User: A tryptophan on one of the target's helices sits amid a cluster of side chains from an 81-residue minibinder. The target is a reverse transcriptase zinc-binding domain-containing protein from Dendrobium catenatum, possibly just one domain of it.

Target sequence: MMFHEGLKTADVLAVRGILVPNICSFCQADMETITHLYFECTYIFDIAKRLFPWMNNLFMRSNFYQVFDSIFDQGFDIKTRNNYLLIASAMIYFVWRARNDRRFGSIIDSKATIIAKIKKAVLIKALKWKK

Starting binder: SIKERVEKLLEEEVKEFKDLVKKYSETMSKEDLIQKILDKQFPKLMNTDDEEDIGVYSIVLQLLPVIFEKVYKEVMEELKQ

Predicted structure:
Amino acid sequence: MMFHEGLKTADVLAVRGILVPNICSFCQADMETITHLYFECTYIFDIAKRLFPWMNNLFMRSNFYQVFDSIFDQGFDIKTRNNYLLIASAMIYFVWRARNDRRFGSIIDSKATIIAKIKKAVLIKALKWKK
Amino acid sequence: SIKERVEKLLEEEVKEFKDLVKKYSETMSKEDLIQKILDKQFPKLMNTDDEEDIGVYSIVLQLLPVIFEKVYKEVMEELKQ
Repeated sequence: MMFHEGLKTADVLAVRGILVPNICSFCQADMETITHLYFECTYIFDIAKRLFPWMNNLFMRSNFYQVFDSIFDQGFDIKTRNNYLLIASAMIYFVWRARNDRRFGSIIDSKATIIAKIKKAVLIKALKWKK
Repeated sequence: SIKERVEKLLEEEVKEFKDLVKKYSETMSKEDLIQKILDKQFPKLMNTDDEEDIGVYSIVLQLLPVIFEKVYKEVMEELKQ
């Protein structure tokens, strides 16, 4: 019966990058929700581990609140803490843009490009700061 | 306090977002409306040198997508009535 062949065809289309509705455009494995994007998604959490050095030792994916609590738990001075808050806010912004670009704009920035955009925005602000 | 400033700004952004959904839901997607607000808020954060503002605007910006997804659903259900 043609049903099995139809299933194989759907699997091939999924492999070719045709997005299934509601599937996360980054990891392509889980349903997209806001909590998935920030920071349960393995793709997005890998970005976070590259931006927040203390997170490299984590085996478990973190939700949004755990990431922000972790910034405060480090005991940074106000300037350093605010810098990591800026990095976290830039992540929210650029991940949302990248998600929309993938779903609606046919633009697929690499993980490295997303990280570079985040770092550039924070660096530009830091260069304008006063001591 | 920072908490009071955050709560006040979130209330203002929620009201503005509700108005945008009611006005533009037939011509703009939820994702475009969220992007529009984020495009307005991110420069405010990047352009301030005030340490309290950095904290307040960072917290507000980080919560907006979560809050807006819920608010969009509520407004769209109201519009169906």

How do they fit together?

Expert: The structures and all the changes in binding come from computer modelling of the interface, not from measurement. The tryptophan is the target's W96. The binder's second helix lies against it and the target's Y93, while its third helix runs past the target's N82, S89, I92 and F64. Each variant carries one replacement in the binder and is compared with the parent, the best design so far.

User: The binder's L61, in the third helix, rests against the target's S89 and I92. What does L61T do?

Expert: It is predicted to be damaging. Threonine still touches the target's S89 but no longer reaches I92, so a shorter, more polar side chain probably covers this greasy spot less well. The parent keeps its leucine.

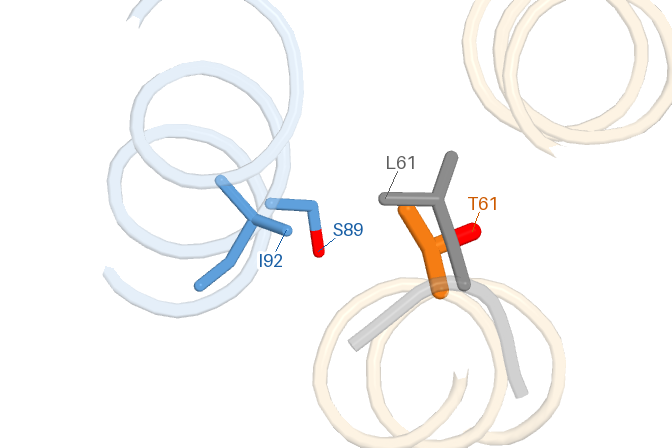
L61T beside the target's S89 and I92, with the old side chain in gray, the new one in orange and target residues in blue. These views use one predicted model apiece and draw its polar contacts as dashes; the discussion ignores those that don't recur across predictions.

User: Further along that helix, E69 touches the target's I34. How does E69R fare?

Expert: This replacement is also predicted to be damaging, and it is dropped. It reverses the charge, but the model cannot place the arginine reliably, so no particular contact can be blamed.

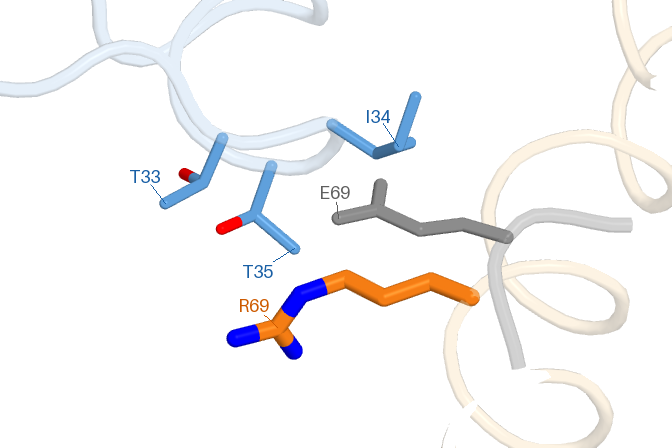
E69R with the target's T33, I34 and T35.

User: In the second helix, F42 sits among the target's A90, Y93, F94 and A121. What about F42Y?

Expert: The model predicts that it is tolerated, with no gain to justify keeping it. Tyrosine holds on to the target's A90 and Y93 but loses F94 and A121. Elsewhere, the binder's V66 picks up the target's F64 and its E69 hydrogen-bonds to the backbone of the target's I34, which may offset the loss.

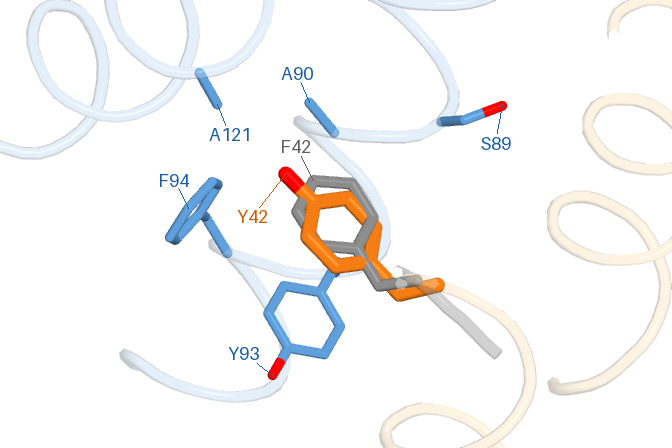
F42Y among the target's A90, Y93, F94 and A121.

User: E51, near the start of the third helix, leans on the target's I78. What happens with E51D?

Expert: E51D is predicted to be advantageous and becomes the parent. Aspartate keeps the contact with the target's I78 and adds a hydrogen bond to N82, while the binder's L63 now meets the target's Y65. The charge is unchanged, so the likely benefit is geometric: a side chain one carbon shorter puts the carboxylate where the asparagine can donate to it.

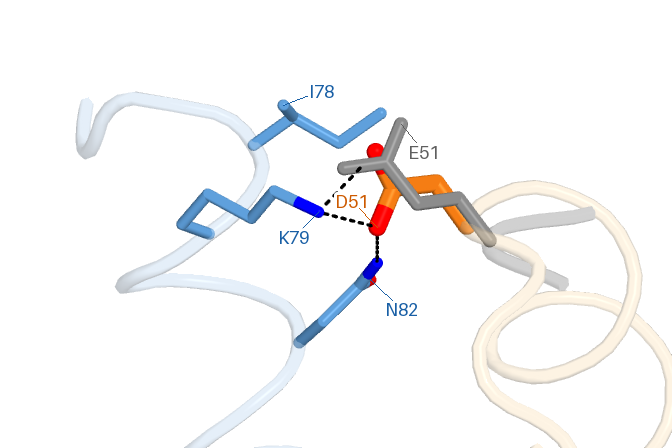
E51D near the target's I78, K79 and N82.

User: Back at L61, which touches the target's S89 and I92, how does L61I compare?

Expert: On this parent it is predicted to be damaging, so leucine stays. Isoleucine reaches the same target residues, and the contacts offer no clear explanation. Branching next to the backbone may suit the helix a little less well here.

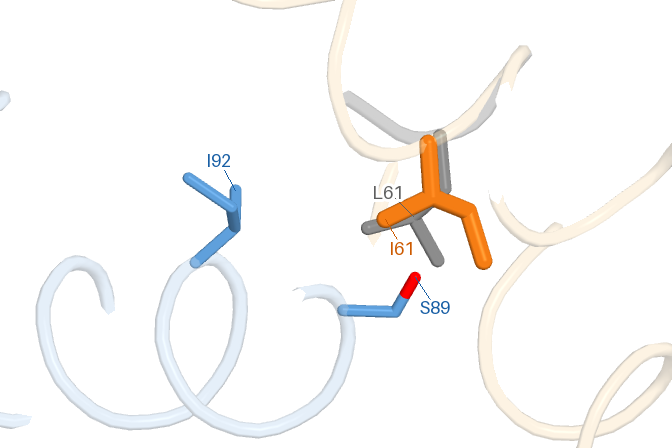
L61I against the target's S89 and I92.

User: E31, in the second helix, lies against the target's W96, R99 and F104, with a salt bridge to R99 and a backbone hydrogen bond to W96. What does E31K do?

Expert: The prediction is that it is damaging, and it is not kept. Lysine retains the backbone bond and finds a salt bridge with the target's E32, but it loses the target's F104 and brings a positive charge close to R99. The new ion pair apparently cannot make up for turning the attraction to that arginine into repulsion.

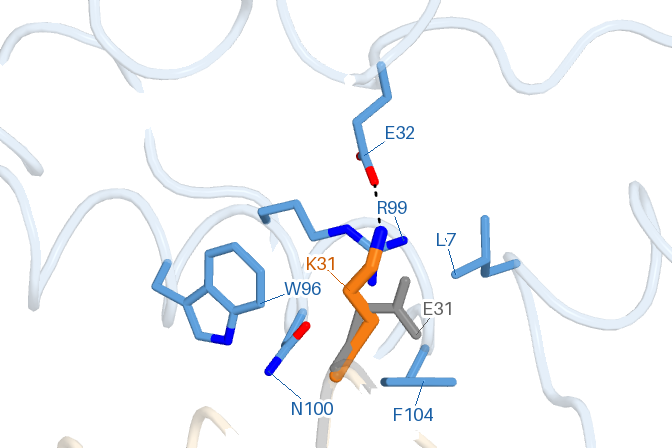
E31K with the target's E32, W96, R99 and F104.

User: What if E69, next to the target's I34, is replaced through E69M?

Expert: Methionine is predicted to be tolerated, leaving the parent as it is. It touches the target's I34 just as glutamate does. That suggests the contact relies on the carbon portion of the side chain and does not need a negative charge.

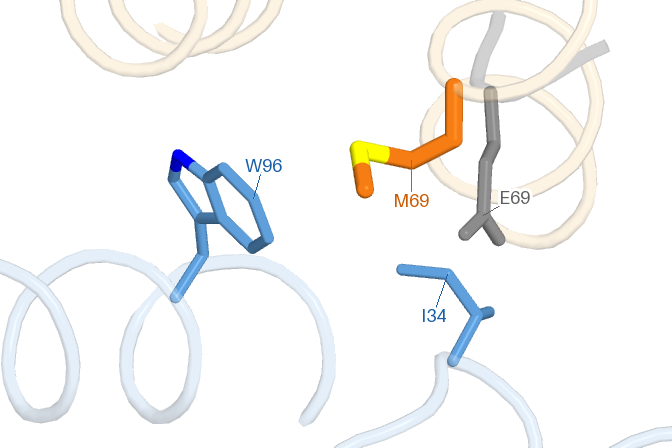
E69M near the target's I34 and W96.

User: In this parent, S58 of the third helix touches the target's L85. What is the effect of S58T?

Expert: It is predicted to be severely damaging and is discarded. Threonine touches the target's F68 as well as L85, but the binder's P65 comes away from the target's I92. One reading is that space is tight enough for even an extra methyl group to shift the helix.

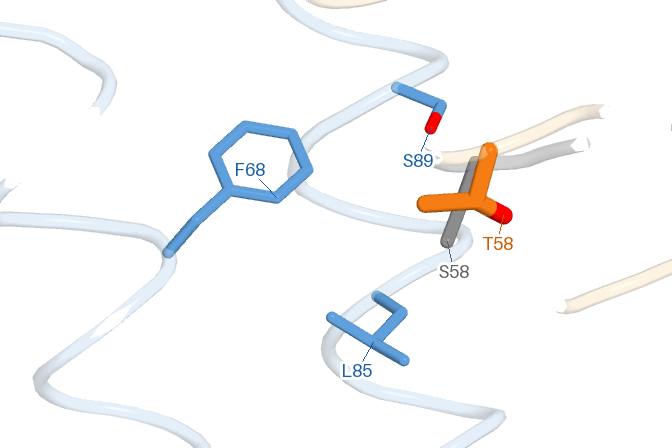
S58T with the target's F68, L85 and S89.

User: L38, in the second helix, nestles against the target's Y93 and W96. How does L38W do?

Expert: Here the predicted effect is strongly damaging, so L38 remains. Tryptophan keeps both aromatic neighbours and also reaches the target's I92. However, the binder's P65 loses that same I92, and its N47 loses a hydrogen bond to the target's K128. The large ring probably wedges into space that leucine already fills adequately, disturbing the fit further away.

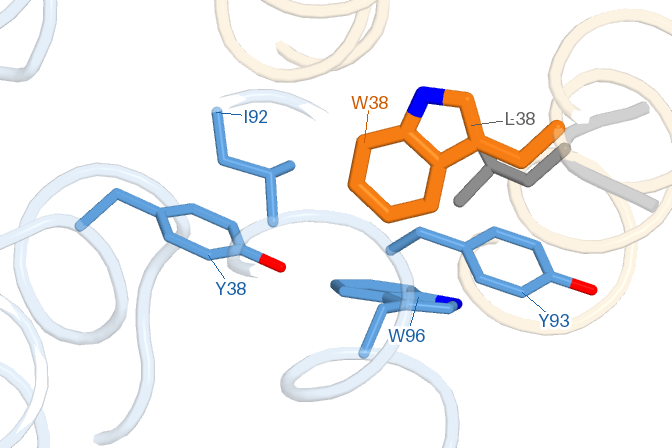
L38W among the target's Y38, I92, Y93 and W96.

User: G55, in the third helix, only grazes the target's L85. What about G55V?

Expert: Valine is predicted to be advantageous, so the parent now carries E51D+G55V. It brushes the target's F72, R81, N82 and L85, although the binder's P65 loses the target's I92. Such light contacts explain the gain only in part. Valine may fill a gap left by glycine, and removing a flexible glycine may also steady the helix.

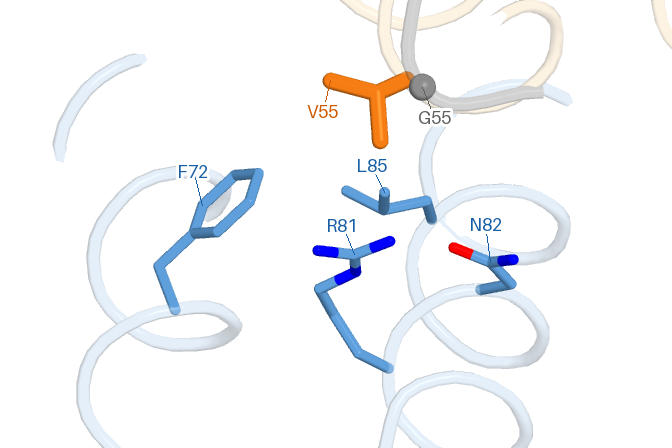
G55V facing the target's F72, R81, N82 and L85.

User: V66, also in the third helix, now contacts the target's I34 and F64. Does V66L change anything?

Expert: The predicted effect is neutral, and valine stays. Leucine meets the same target residues, so this hydrophobic patch seems to accept a slightly larger side chain without rewarding it.

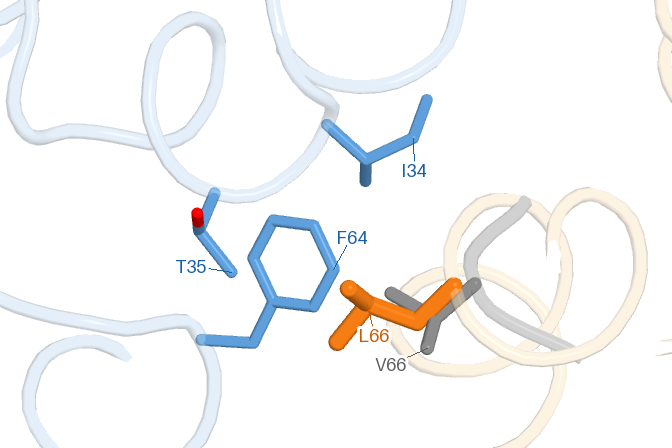
V66L with the target's I34, T35 and F64.

User: D32, in the second helix, has no lasting contact with the target. What does D32Q do?

Expert: It is predicted to be tolerated, but it is not carried forward. Glutamine finds no steady partner either, which is probably why removing the charge matters so little.

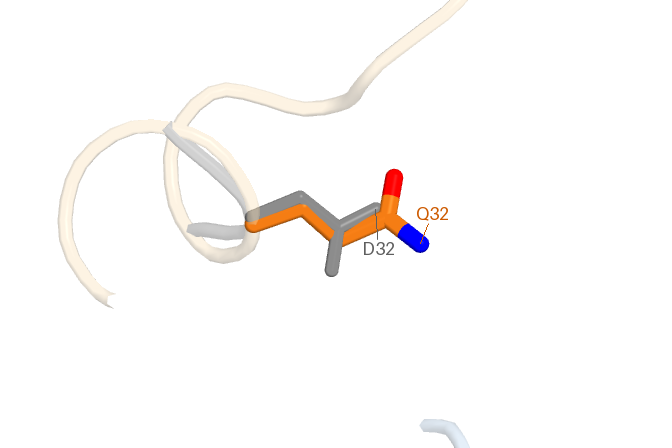
D32Q, with no target residue close enough to be drawn.

User: Q35, a turn further on, lies along the target's W96 and R97 and hydrogen-bonds to N100. How does Q35M fare?

Expert: This variant is predicted to be about level with the parent, which stays. Methionine gives up the hydrogen bond, keeps the target's W96 and R97, and adds Y93. The extra nonpolar contact plausibly pays for the lost polar one.

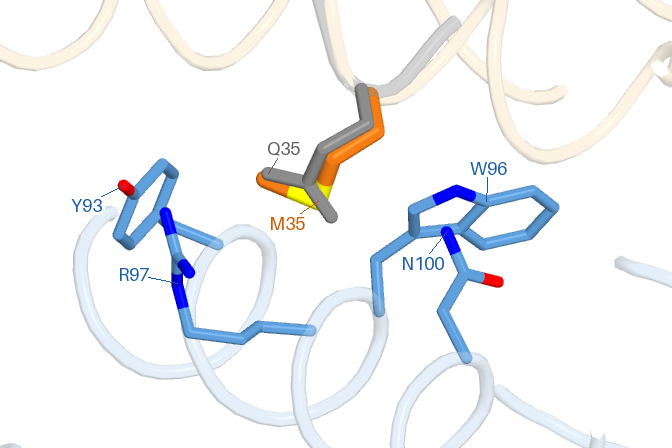
Q35M with the target's Y93, W96, R97 and N100.

User: L61 still sits against the target's S89 and I92. What does L61I do now that the parent has V55?

Expert: This time it is predicted to be tolerated, though it earns no place in the parent. Isoleucine again keeps both contacts, while the binder's S58 loses a hydrogen bond to the target's S89. The contacts do not explain the difference from before. The earlier penalty may depend on the surrounding sequence or reflect variation between predictions, so it is no firm rule against isoleucine.

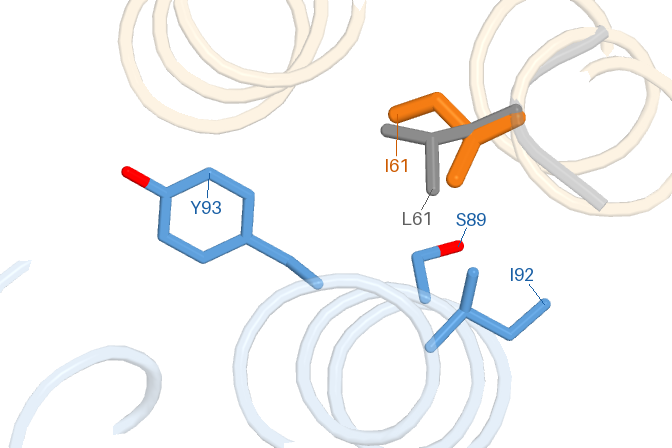
L61I beside the target's S89, I92 and Y93.

User: And F42Y on this parent, where F42 still touches the target's A90, Y93, F94 and A121?

Expert: Once more it is predicted to be tolerated, and phenylalanine stays. Tyrosine again keeps only the target's A90 and Y93, this time with no new contacts elsewhere. An aromatic ring against those residues may therefore be enough, without any compensation.

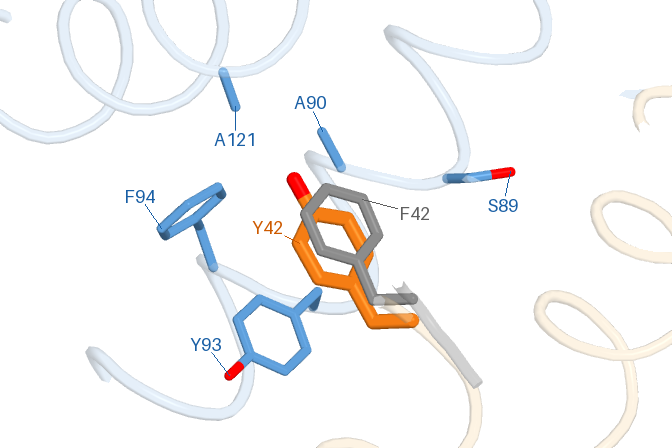
F42Y with the target's S89, A90, Y93, F94 and A121.

User: E69 continues to touch the target's I34. What comes of E69F?

Expert: Phenylalanine is predicted to be tolerated, without displacing the parent. It reaches the target's W96 as well as I34, while the binder's E31 loses its backbone hydrogen bond to W96, so the changes may cancel. Since methionine and phenylalanine both fit, bulk alone seems an unlikely cause of the trouble with arginine.

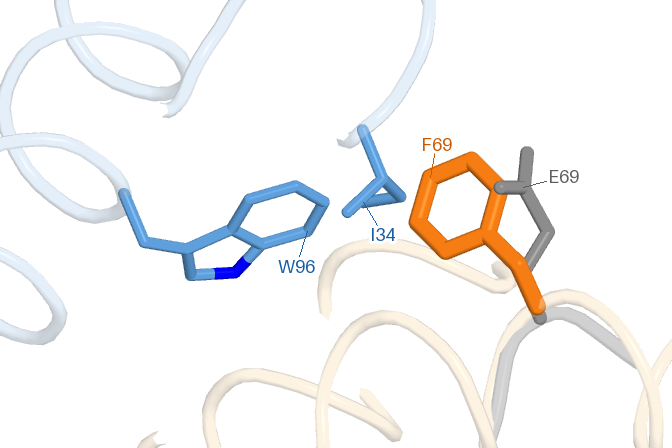
E69F next to the target's I34 and W96.

User: How about V66M, where valine contacts the target's I34 and F64?

Expert: The model predicts no real change, so V66 is retained. Methionine keeps the target's I34 but loses F64, and the binder's P65 regains the target's I92. As with leucine, hydrophobic character seems to count for more here than exact shape.

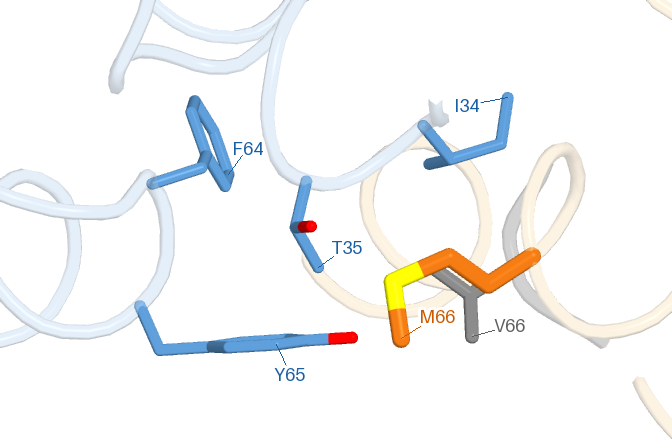
V66M with the target's I34, T35, F64 and Y65.

User: In the current parent, S58 hydrogen-bonds to the target's S89. What does S58L do?

Expert: It is predicted to be highly damaging, and serine stays. Leucine presses against the target's L85 and S89 but cannot form the hydrogen bond. Contacts shift further off too: the binder's D51 leaves the target's I78, and its M46 trades the target's L86 for A121. Threonine has a hydroxyl and also fares very badly, so crowding is the likelier shared cause.

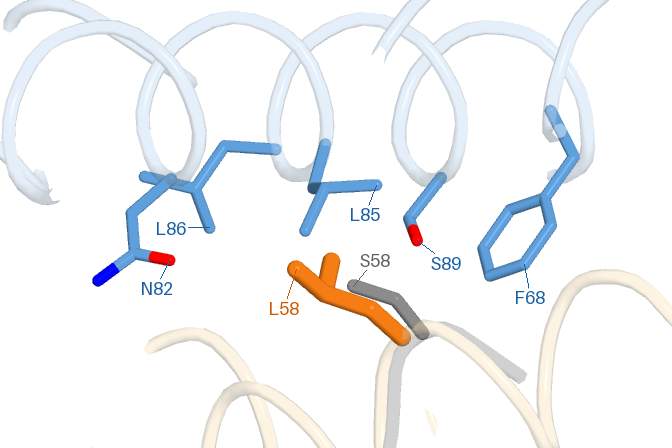
S58L among the target's F68, L85, L86 and S89.

User: Q62, in the third helix, lies against the target's F64 and F68. What about Q62F?

Expert: Q62F is predicted to be tolerated, and the parent is unchanged. Phenylalanine touches the same target rings. An aromatic side chain suits such neighbours chemically, but glutamine may already cover them about as well.

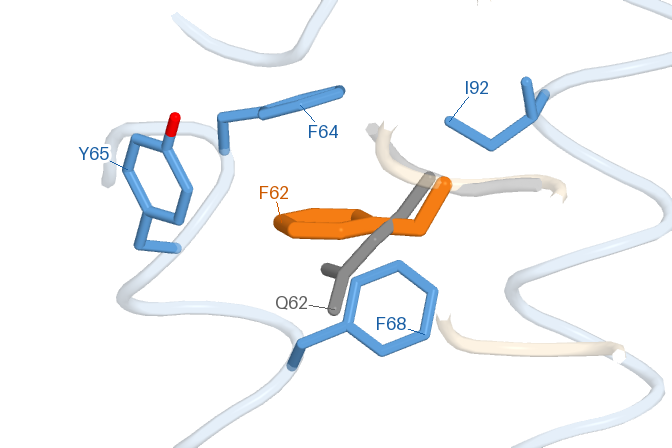
Q62F with the target's F64, Y65, F68 and I92.

User: Which design comes out best overall?

Expert: The one carrying E51D+G55V. Its interface is modelled with confidence, and it is predicted to bind far better than the starting design.

Final binder: SIKERVEKLLEEEVKEFKDLVKKYSETMSKEDLIQKILDKQFPKLMNTDDDEDIVVYSIVLQLLPVIFEKVYKEVMEELKQ

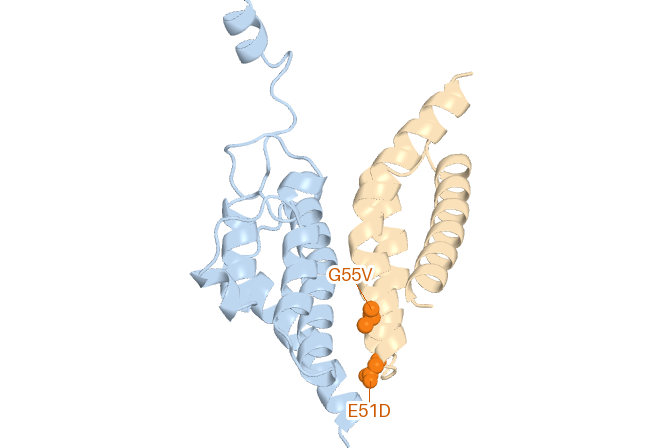
The whole final complex, with the target in pale blue, the binder in pale orange and the side chains that differ from the start as orange spheres.

User: So what does this target want from a binder?

Expert: The predictions favor a hydrophobic middle with well-placed polar groups around it. On the binder's second helix, that means a moderately sized L38 against the target's Y93 and W96, an aromatic ring at position 42 against the target's A90 and Y93, and an acidic E31 paired with the target's R99.

On the third helix, they favor a short acid at position 51 to hydrogen-bond with the target's N82, valine over glycine at 55, and a small serine at 58 beside the target's L85 and S89. Position 61 does best with a hydrophobic side chain long enough to reach the target's I92, with leucine the safest choice. The binder's positions 32, 35, 62, 66 and 69 leave room for alternatives, though none of those examined brings a predicted gain.

In the binder, the predictions argue against lysine at 31, arginine at 69 and threonine at 61. Above all, they disfavor extra bulk at 38 and 58, where larger side chains touch more of the target yet greatly weaken predicted binding.